# Fitting a nanobody to a ubiquitin-like domain

A histidine stands out on a helix of this target, offering both a flat ring and hydrogen-bonding groups to the starting nanobody. The target is a ubiquitin-like domain-containing protein from Bursaphelenchus, possibly just one domain of it. Every structure and outcome here comes from computation, not from a binding experiment.

Target sequence: MKLLTPESLWNQQEHLEPTVKVPLYLRLPTDDIIRFSLFENQTIRPIYDVMTHQGLSLLDHKLLLQNPHCELEISRSTANMTLYELNIRPNEVIHVIRC

Starting nanobody: QVQLVESGGGLVQPGGSLRLSCVASGFTSDLAIMNWFRQAPGKEREFVAGVFLGGGSIYYADSVKGRFTVSRDDAKNTVYLQMNSLKPEDTGVYYCKREELRTGEDLWGQGTQVTVSS

Structure prediction before any mutation:
Amino acid sequence: MKLLTPESLWNQQEHLEPTVKVPLYLRLPTDDIIRFSLFENQTIRPIYDVMTHQGLSLLDHKLLLQNPHCELEISRSTANMTLYELNIRPNEVIHVIRC
Amino acid sequence: QVQLVESGGGLVQPGGSLRLSCVASGFTSDLAIMNWFRQAPGKEREFVAGVFLGGGSIYYADSVKGRFTVSRDDAKNTVYLQMNSLKPEDTGVYYCKREELRTGEDLWGQGTQVTVSS
């Protein structure tokens, strides 16, 4: 029977702990600002839910991230990426742009 | 004039069930996330479950998935937390929190005590 190493267990717990709060801002094409307070191990799915609520087609838009500066395609696979995986930092402004 | 009121807490044996309610009053927008948090003695508040009131996703902390269910009655401005298969580690004060997404303001209820004990 293999024992889990202390480093493996610690790293797994550290990445799963929802202790780092990440306030962030979503700028809509209308220049309205949506303000989220998520945890770094949460996915960005709430962003997509709010876009839909605001009448923005997920097929016709993408996200512009700051770190690194890049465009993120909106898809089921990107909906499952966490704030940590996307390097979204506290107080970052994410822009919703048209394709 | 705005407030959140939790209710439904109590003492229950392991394996039992409780349903918590969070009644919101004075709010005019569904651009908000309603969350349940809990706090055990000597620990920080921890996330339990949440729902985007504008019809979005419901999501759960890993420790409660499959045991807890969030539901809503919009006519009553109420969000529910159905807690099944309760364990002693679920003991704590349960709070609802409304996060207003347009302003970034948070409002907390006063909490309701849940005690799971033999």

Numbering runs sequentially along each chain, without an antibody scheme. Each step mutates the working design, the best so far, and is compared with it.

## The helix and the neighbouring strand

Step 1. What do F52W and R102Y do together? Binder F52, in CDR2, rests against target helix residues D49, V50 and H53. The backbone of R102, in CDR3, hydrogen-bonds to target R35.

Result: Predicted binding is greatly reduced, and no reliable pose emerges. Tryptophan may crowd the helix, or tyrosine may unsettle CDR3, but the pair cannot be separated.

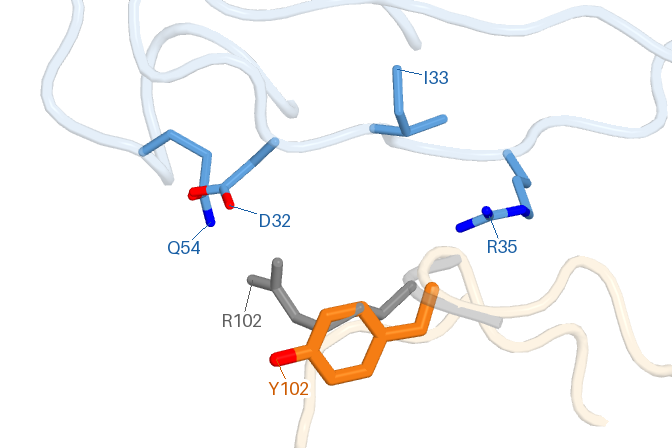
R102Y, laid onto the earlier pose near target I33 and R35, with the old side chain gray, the new one orange and target residues blue. The close-ups each come from a single predicted structure, whose polar contacts are dashed; some don't hold up in repeat predictions, and the text doesn't count them.

Step 2. How does F52L fare with E99M? Binder F52 lies on the helix, while E99, in CDR3, touches target S37 and hydrogen-bonds to its backbone.

Result: Predicted affinity decreases sharply, leaving the pose uncertain. The pair removes both an aromatic ring and a hydrogen-bonding carboxylate, and either loss could matter.

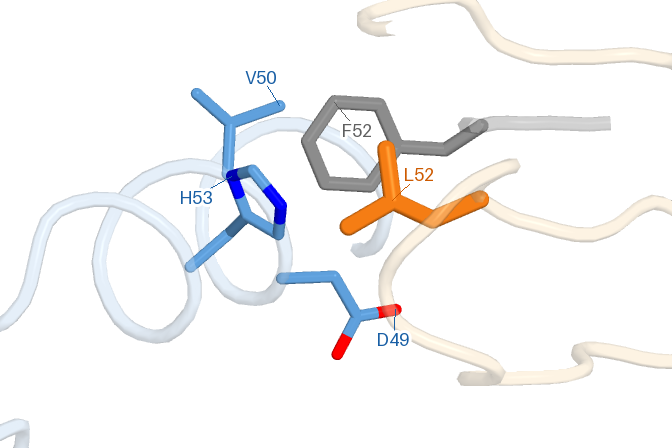
F52L with target D49, V50 and H53.

Step 3. What follows from L101M? This CDR3 leucine sits against target I34 and F36, pairing backbone to backbone with R35.

Result: Predicted binding is improved, and L101M enters the working design. Methionine keeps those contacts and also reaches target V50, probably because its longer, flexible chain suits the hydrophobic surface between strand and helix. The pose shifts: binder L31 meets target I34, and binder Y59 meets target Q42. Binder E99 loses its bond to the target S37 backbone but forms a salt bridge with target K21.

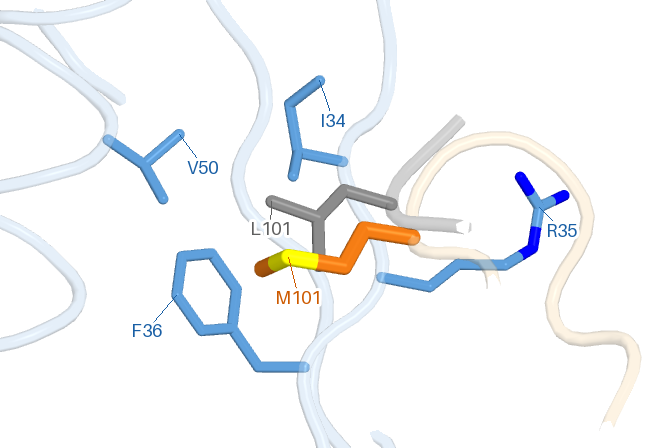
L101M with target I34, R35, F36 and V50.

## Around the helix face

Step 4. What is the effect of G55K? This CDR2 glycine only grazes target D49.

Result: A large decrease in predicted affinity follows, with no dependable pose. Although lysine complements aspartate in charge, the loop may need glycine's small size or backbone freedom.

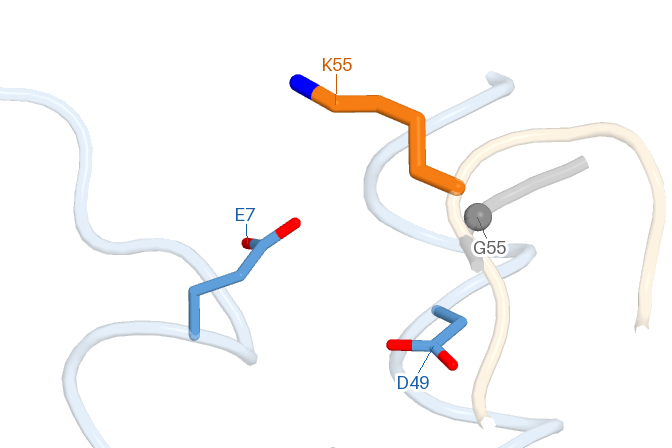
G55K, laid onto the earlier pose, with target E7 and D49.

Step 5. What happens with L31Y and E99Q? Binder L31, in CDR1, lies against target I34 and V50, and binder E99 forms the salt bridge to target K21.

Result: The complex cannot be modelled with confidence, and predicted binding is much reduced. Glutamine cannot make a salt bridge, and tyrosine may be too large for leucine's place. Neither mutation can be blamed individually.

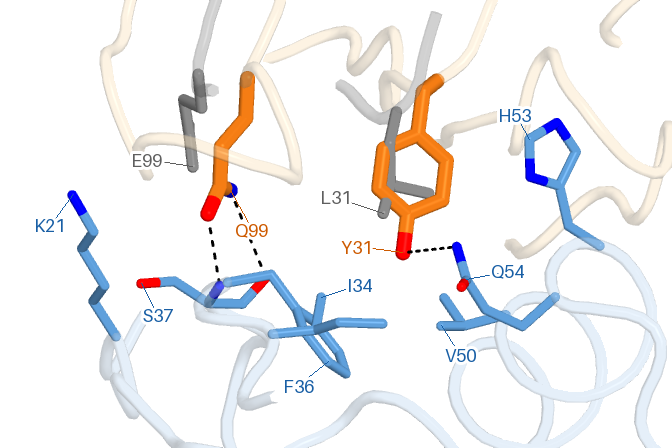
L31Y and E99Q with target K21, I34, S37 and V50.

Step 6. How does the interface respond to G54H with S57K? In CDR2, G54 brushes target D49 and H53, while S57 hydrogen-bonds to that same aspartate.

Result: Predicted affinity decreases steeply, and no pose is trustworthy. Larger side chains may crowd the loop against the helix, and lysine is unlikely to reproduce serine's short-reach hydrogen bond.

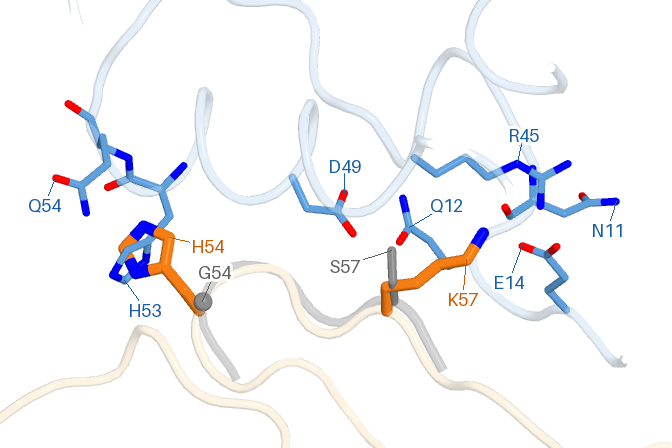
G54H and S57K, laid onto the earlier pose, with target R45, D49 and H53.

Step 7. What comes of pairing F52W with T103S? In the working design, binder F52 now nestles against target F36, L38 and P46. T103, in CDR3, makes only glancing contact with target R35.

Result: Predicted binding is heavily reduced, without a credible pose. Both variants containing F52W fare this way, which suggests a poor fit for tryptophan, though each includes another mutation.

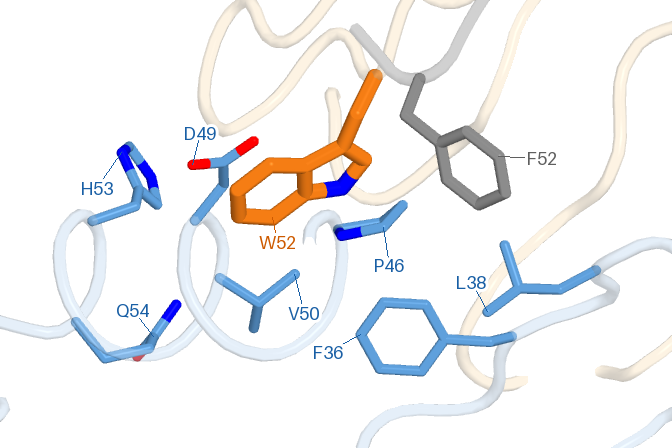
F52W with target F36, L38, P46 and V50.

Step 8. What does G55R do? The binder's glycine sits at the edge of contact with target D49.

Result: Predicted affinity decreases by a wide margin. Arginine does lie against target D49, T52 and H53, but the pose moves. Binder F37 gains contact with target F39, and binder Y59 exchanges target Q42 for a hydrogen bond to D49. Binder L31 loses target I34 and V50. Making room for a side chain here seems to cost hydrophobic packing elsewhere.

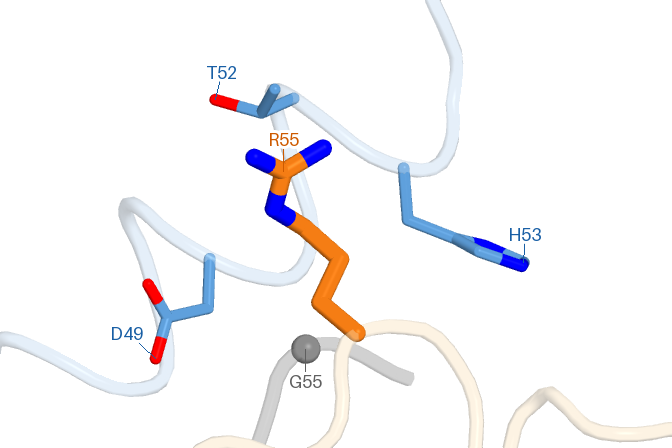
G55R with target D49, T52 and H53.

## The CDR loops and the rim of the site

Step 9. How do I58T and Y59F perform together? In CDR2, I58 pairs its backbone with that of target E14, and Y59 leans on target E14 and Q42.

Result: Predicted affinity increases, so both mutations carry forward. F59 lies against target F39 and Q42, while T58 has no persistent contact at this stage. Binder S57 gains packing with target P46, and binder M101 with target R35, although binder D30 loses its hydrogen bond to target H53. Removing the tyrosine hydroxyl may favor contact with target F39, but neither mutation is tested alone.

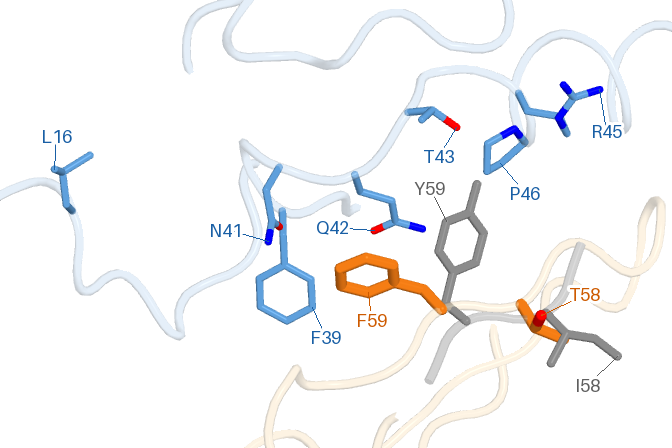
I58T and Y59F with target L16, F39, Q42 and P46.

Step 10. What is the consequence of D30Q? This CDR1 aspartate now only skims target H53.

Result: Predicted binding is strongly reduced, and the pose is unresolved. So slight a contact does not explain the loss; aspartate may help shape the loop.

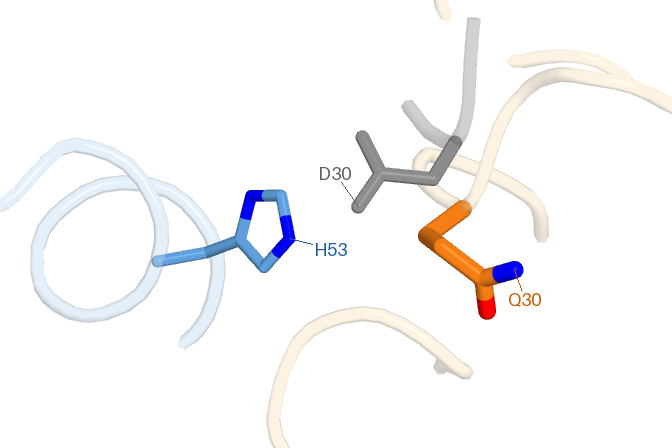
D30Q with target H53.

Step 11. What does E100D change? This CDR3 glutamate has no lasting contact with the target.

Result: Predicted binding is improved, and the working design takes on E100D. Aspartate makes no lasting contact either, but other interactions appear. The binder G55 backbone hydrogen-bonds to target Q12, framework Y60 meets target H15, and binder E99 hydrogen-bonds to target S37. The benefit is presumably indirect, perhaps through the shape of CDR3.

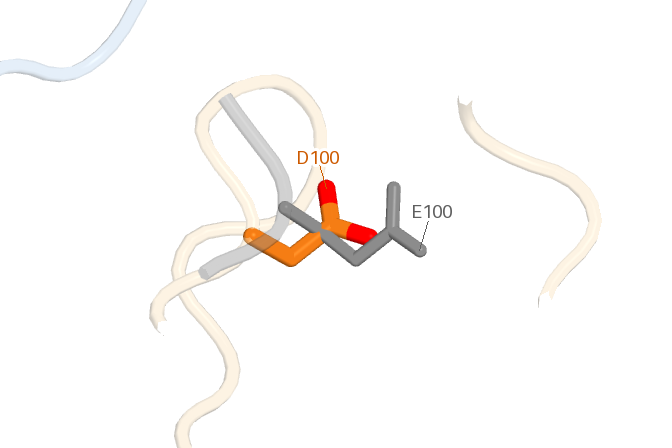
E100D, with no target residue close enough to be drawn.

Step 12. How does G55H fare? The backbone of binder G55 now hydrogen-bonds to target Q12.

Result: Predicted affinity decreases greatly, with no convincing pose. Histidine, lysine and arginine all give large losses here, consistent with a need for glycine's compactness or backbone geometry.

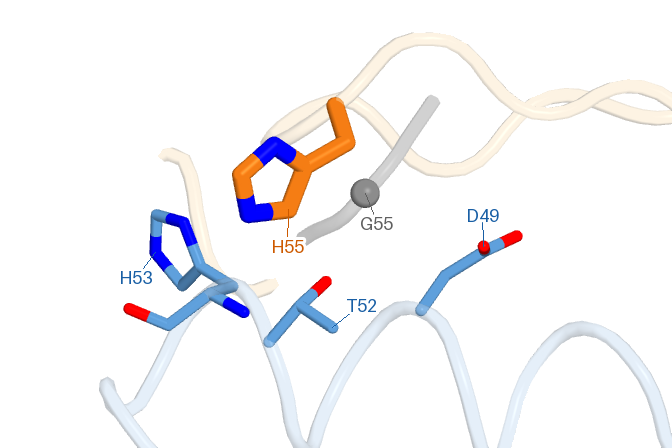
G55H with target D49, T52 and H53.

Step 13. What happens with G54K? Binder G54 lightly touches target D49, V50 and H53.

Result: No reliable pose is found, and predicted binding is far reduced. This isolates position 54, previously changed only alongside S57K. A bulky residue probably cannot fit so near the helix without distorting the loop.

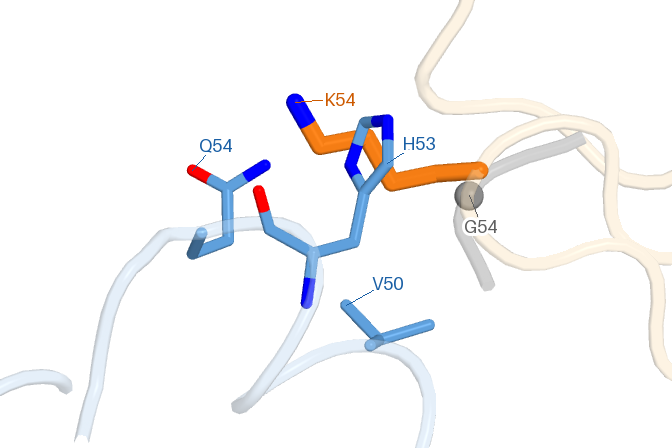
G54K, laid onto the earlier pose, with target V50, H53 and Q54.

## CDR3 along the strand, and its CDR2 neighbours

Step 14. What do F59K and M101F do together? Binder F59 contacts target F39 and Q42. Binder M101 covers target I34, R35 and F36 and pairs with the R35 backbone.

Result: There is a large decrease in predicted affinity, and the binder's placement is uncertain. Lysine gives up an aromatic contact, while a rigid ring at 101 may not fit where methionine does. Either could be responsible.

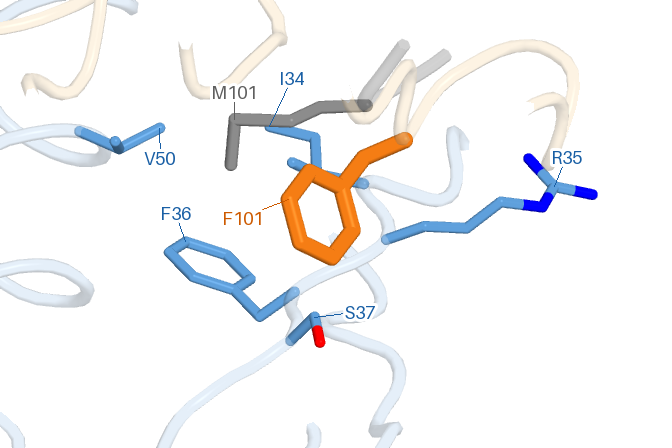
M101F, laid onto the earlier pose, with target I34, R35, F36 and V50.

Step 15. What follows from T103A? The binder's threonine only brushes target R35.

Result: Predicted binding is greatly reduced. Alanine makes no consistent contact, while target R35 gains a hydrogen bond from the binder D100 backbone and a salt bridge with binder D106. Elsewhere, framework F47 loses target P18, and binder G55 and T58 lose backbone hydrogen bonds with target Q12. Threonine may hold CDR3 in a shape that lets those distant contacts form.

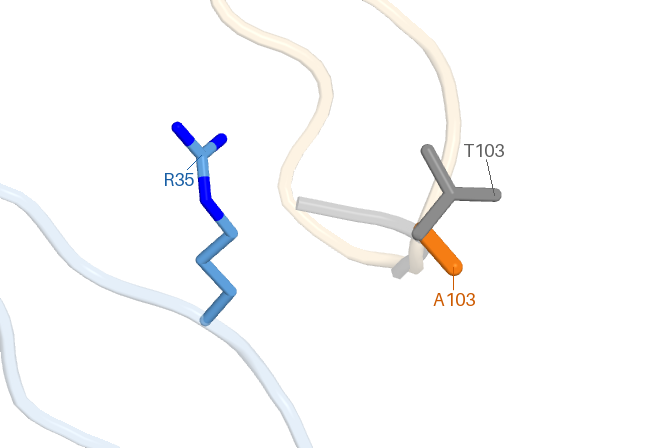
T103A with target R35.

Step 16. What is the effect of E99D? Binder E99 forms a salt bridge with target K21 and a hydrogen bond with S37.

Result: Predicted affinity decreases sharply. Aspartate keeps the charge but holds neither partner, probably because it is too short. The pose slides toward the helix: binder D30 and L31 engage target H53, and binder F52 trades target F36 and L38 for D49. Binder F47 also loses target P18.

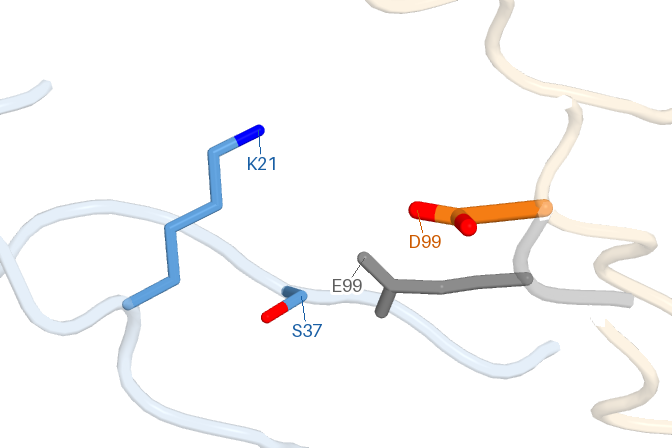
E99D with target K21 and S37.

Step 17. How do S57F and T103R fare? Binder S57 touches target P46 and hydrogen-bonds to D49, while binder T103 grazes target R35.

Result: Predicted binding is reduced, clearly but less severely than in the other losses. F57 lies against target P46, D49 and V50 without the hydrogen bond, and R103 still only grazes target R35. The pose shifts, bringing binder D30 and L31 onto target H53. Binder F52 leaves target F36 and L38, and binder F47 leaves target P18. The new ring may displace F52, though T103R could contribute.

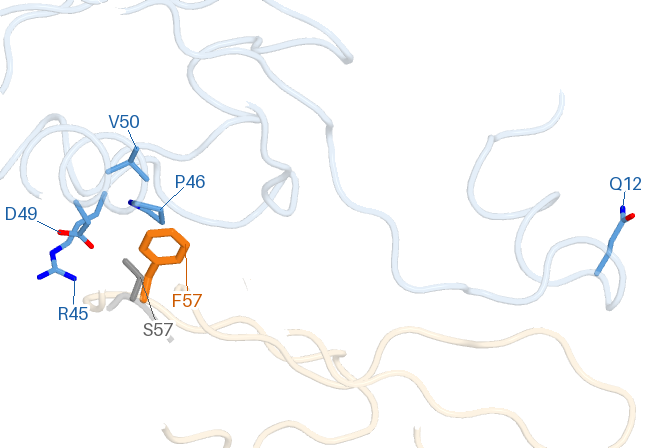
S57F with target P46, D49 and V50.

## What this target wants from a binder

The best design comes from step 11 and carries I58T, Y59F, E100D and L101M. Its predicted binding is greatly improved over the start, and its interface is modelled with confidence.

Final nanobody: QVQLVESGGGLVQPGGSLRLSCVASGFTSDLAIMNWFRQAPGKEREFVAGVFLGGGSTFYADSVKGRFTVSRDDAKNTVYLQMNSLKPEDTGVYYCKREDMRTGEDLWGQGTQVTVSS

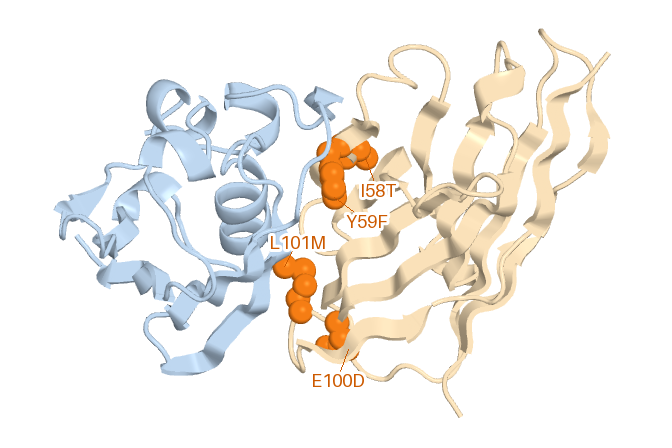
The final complex, with the target pale blue, the binder pale orange and side chains that differ from the start as orange spheres.

The predictions favor hydrophobic coverage of the target strand from I34 to L38 and of nearby P46 and F39. On the binder, that means flexible methionine at 101, leucine at 31 and phenylalanine at 52 and 59, supported by framework F47. The evidence is firmest for methionine, since the other three CDR positions change only in pairs.

Polar contacts appear to need the right reach: glutamate at 99 for target K21 and S37, and serine at 57 for target D49. Backbone hydrogen bonds join binder M101 and R102 to target R35, and binder T58, Y60 and D62 to the target stretch from Q12 to E17.

The predictions also favor glycine at binder positions 54 and 55, aspartate at 30 and 100, and threonine at 103, although these touch the target little or not at all. They argue against adding bulk at the CDR2 glycines, shortening E99, or exchanging contacts with target F36, L38 and P18 for a closer hold on H53.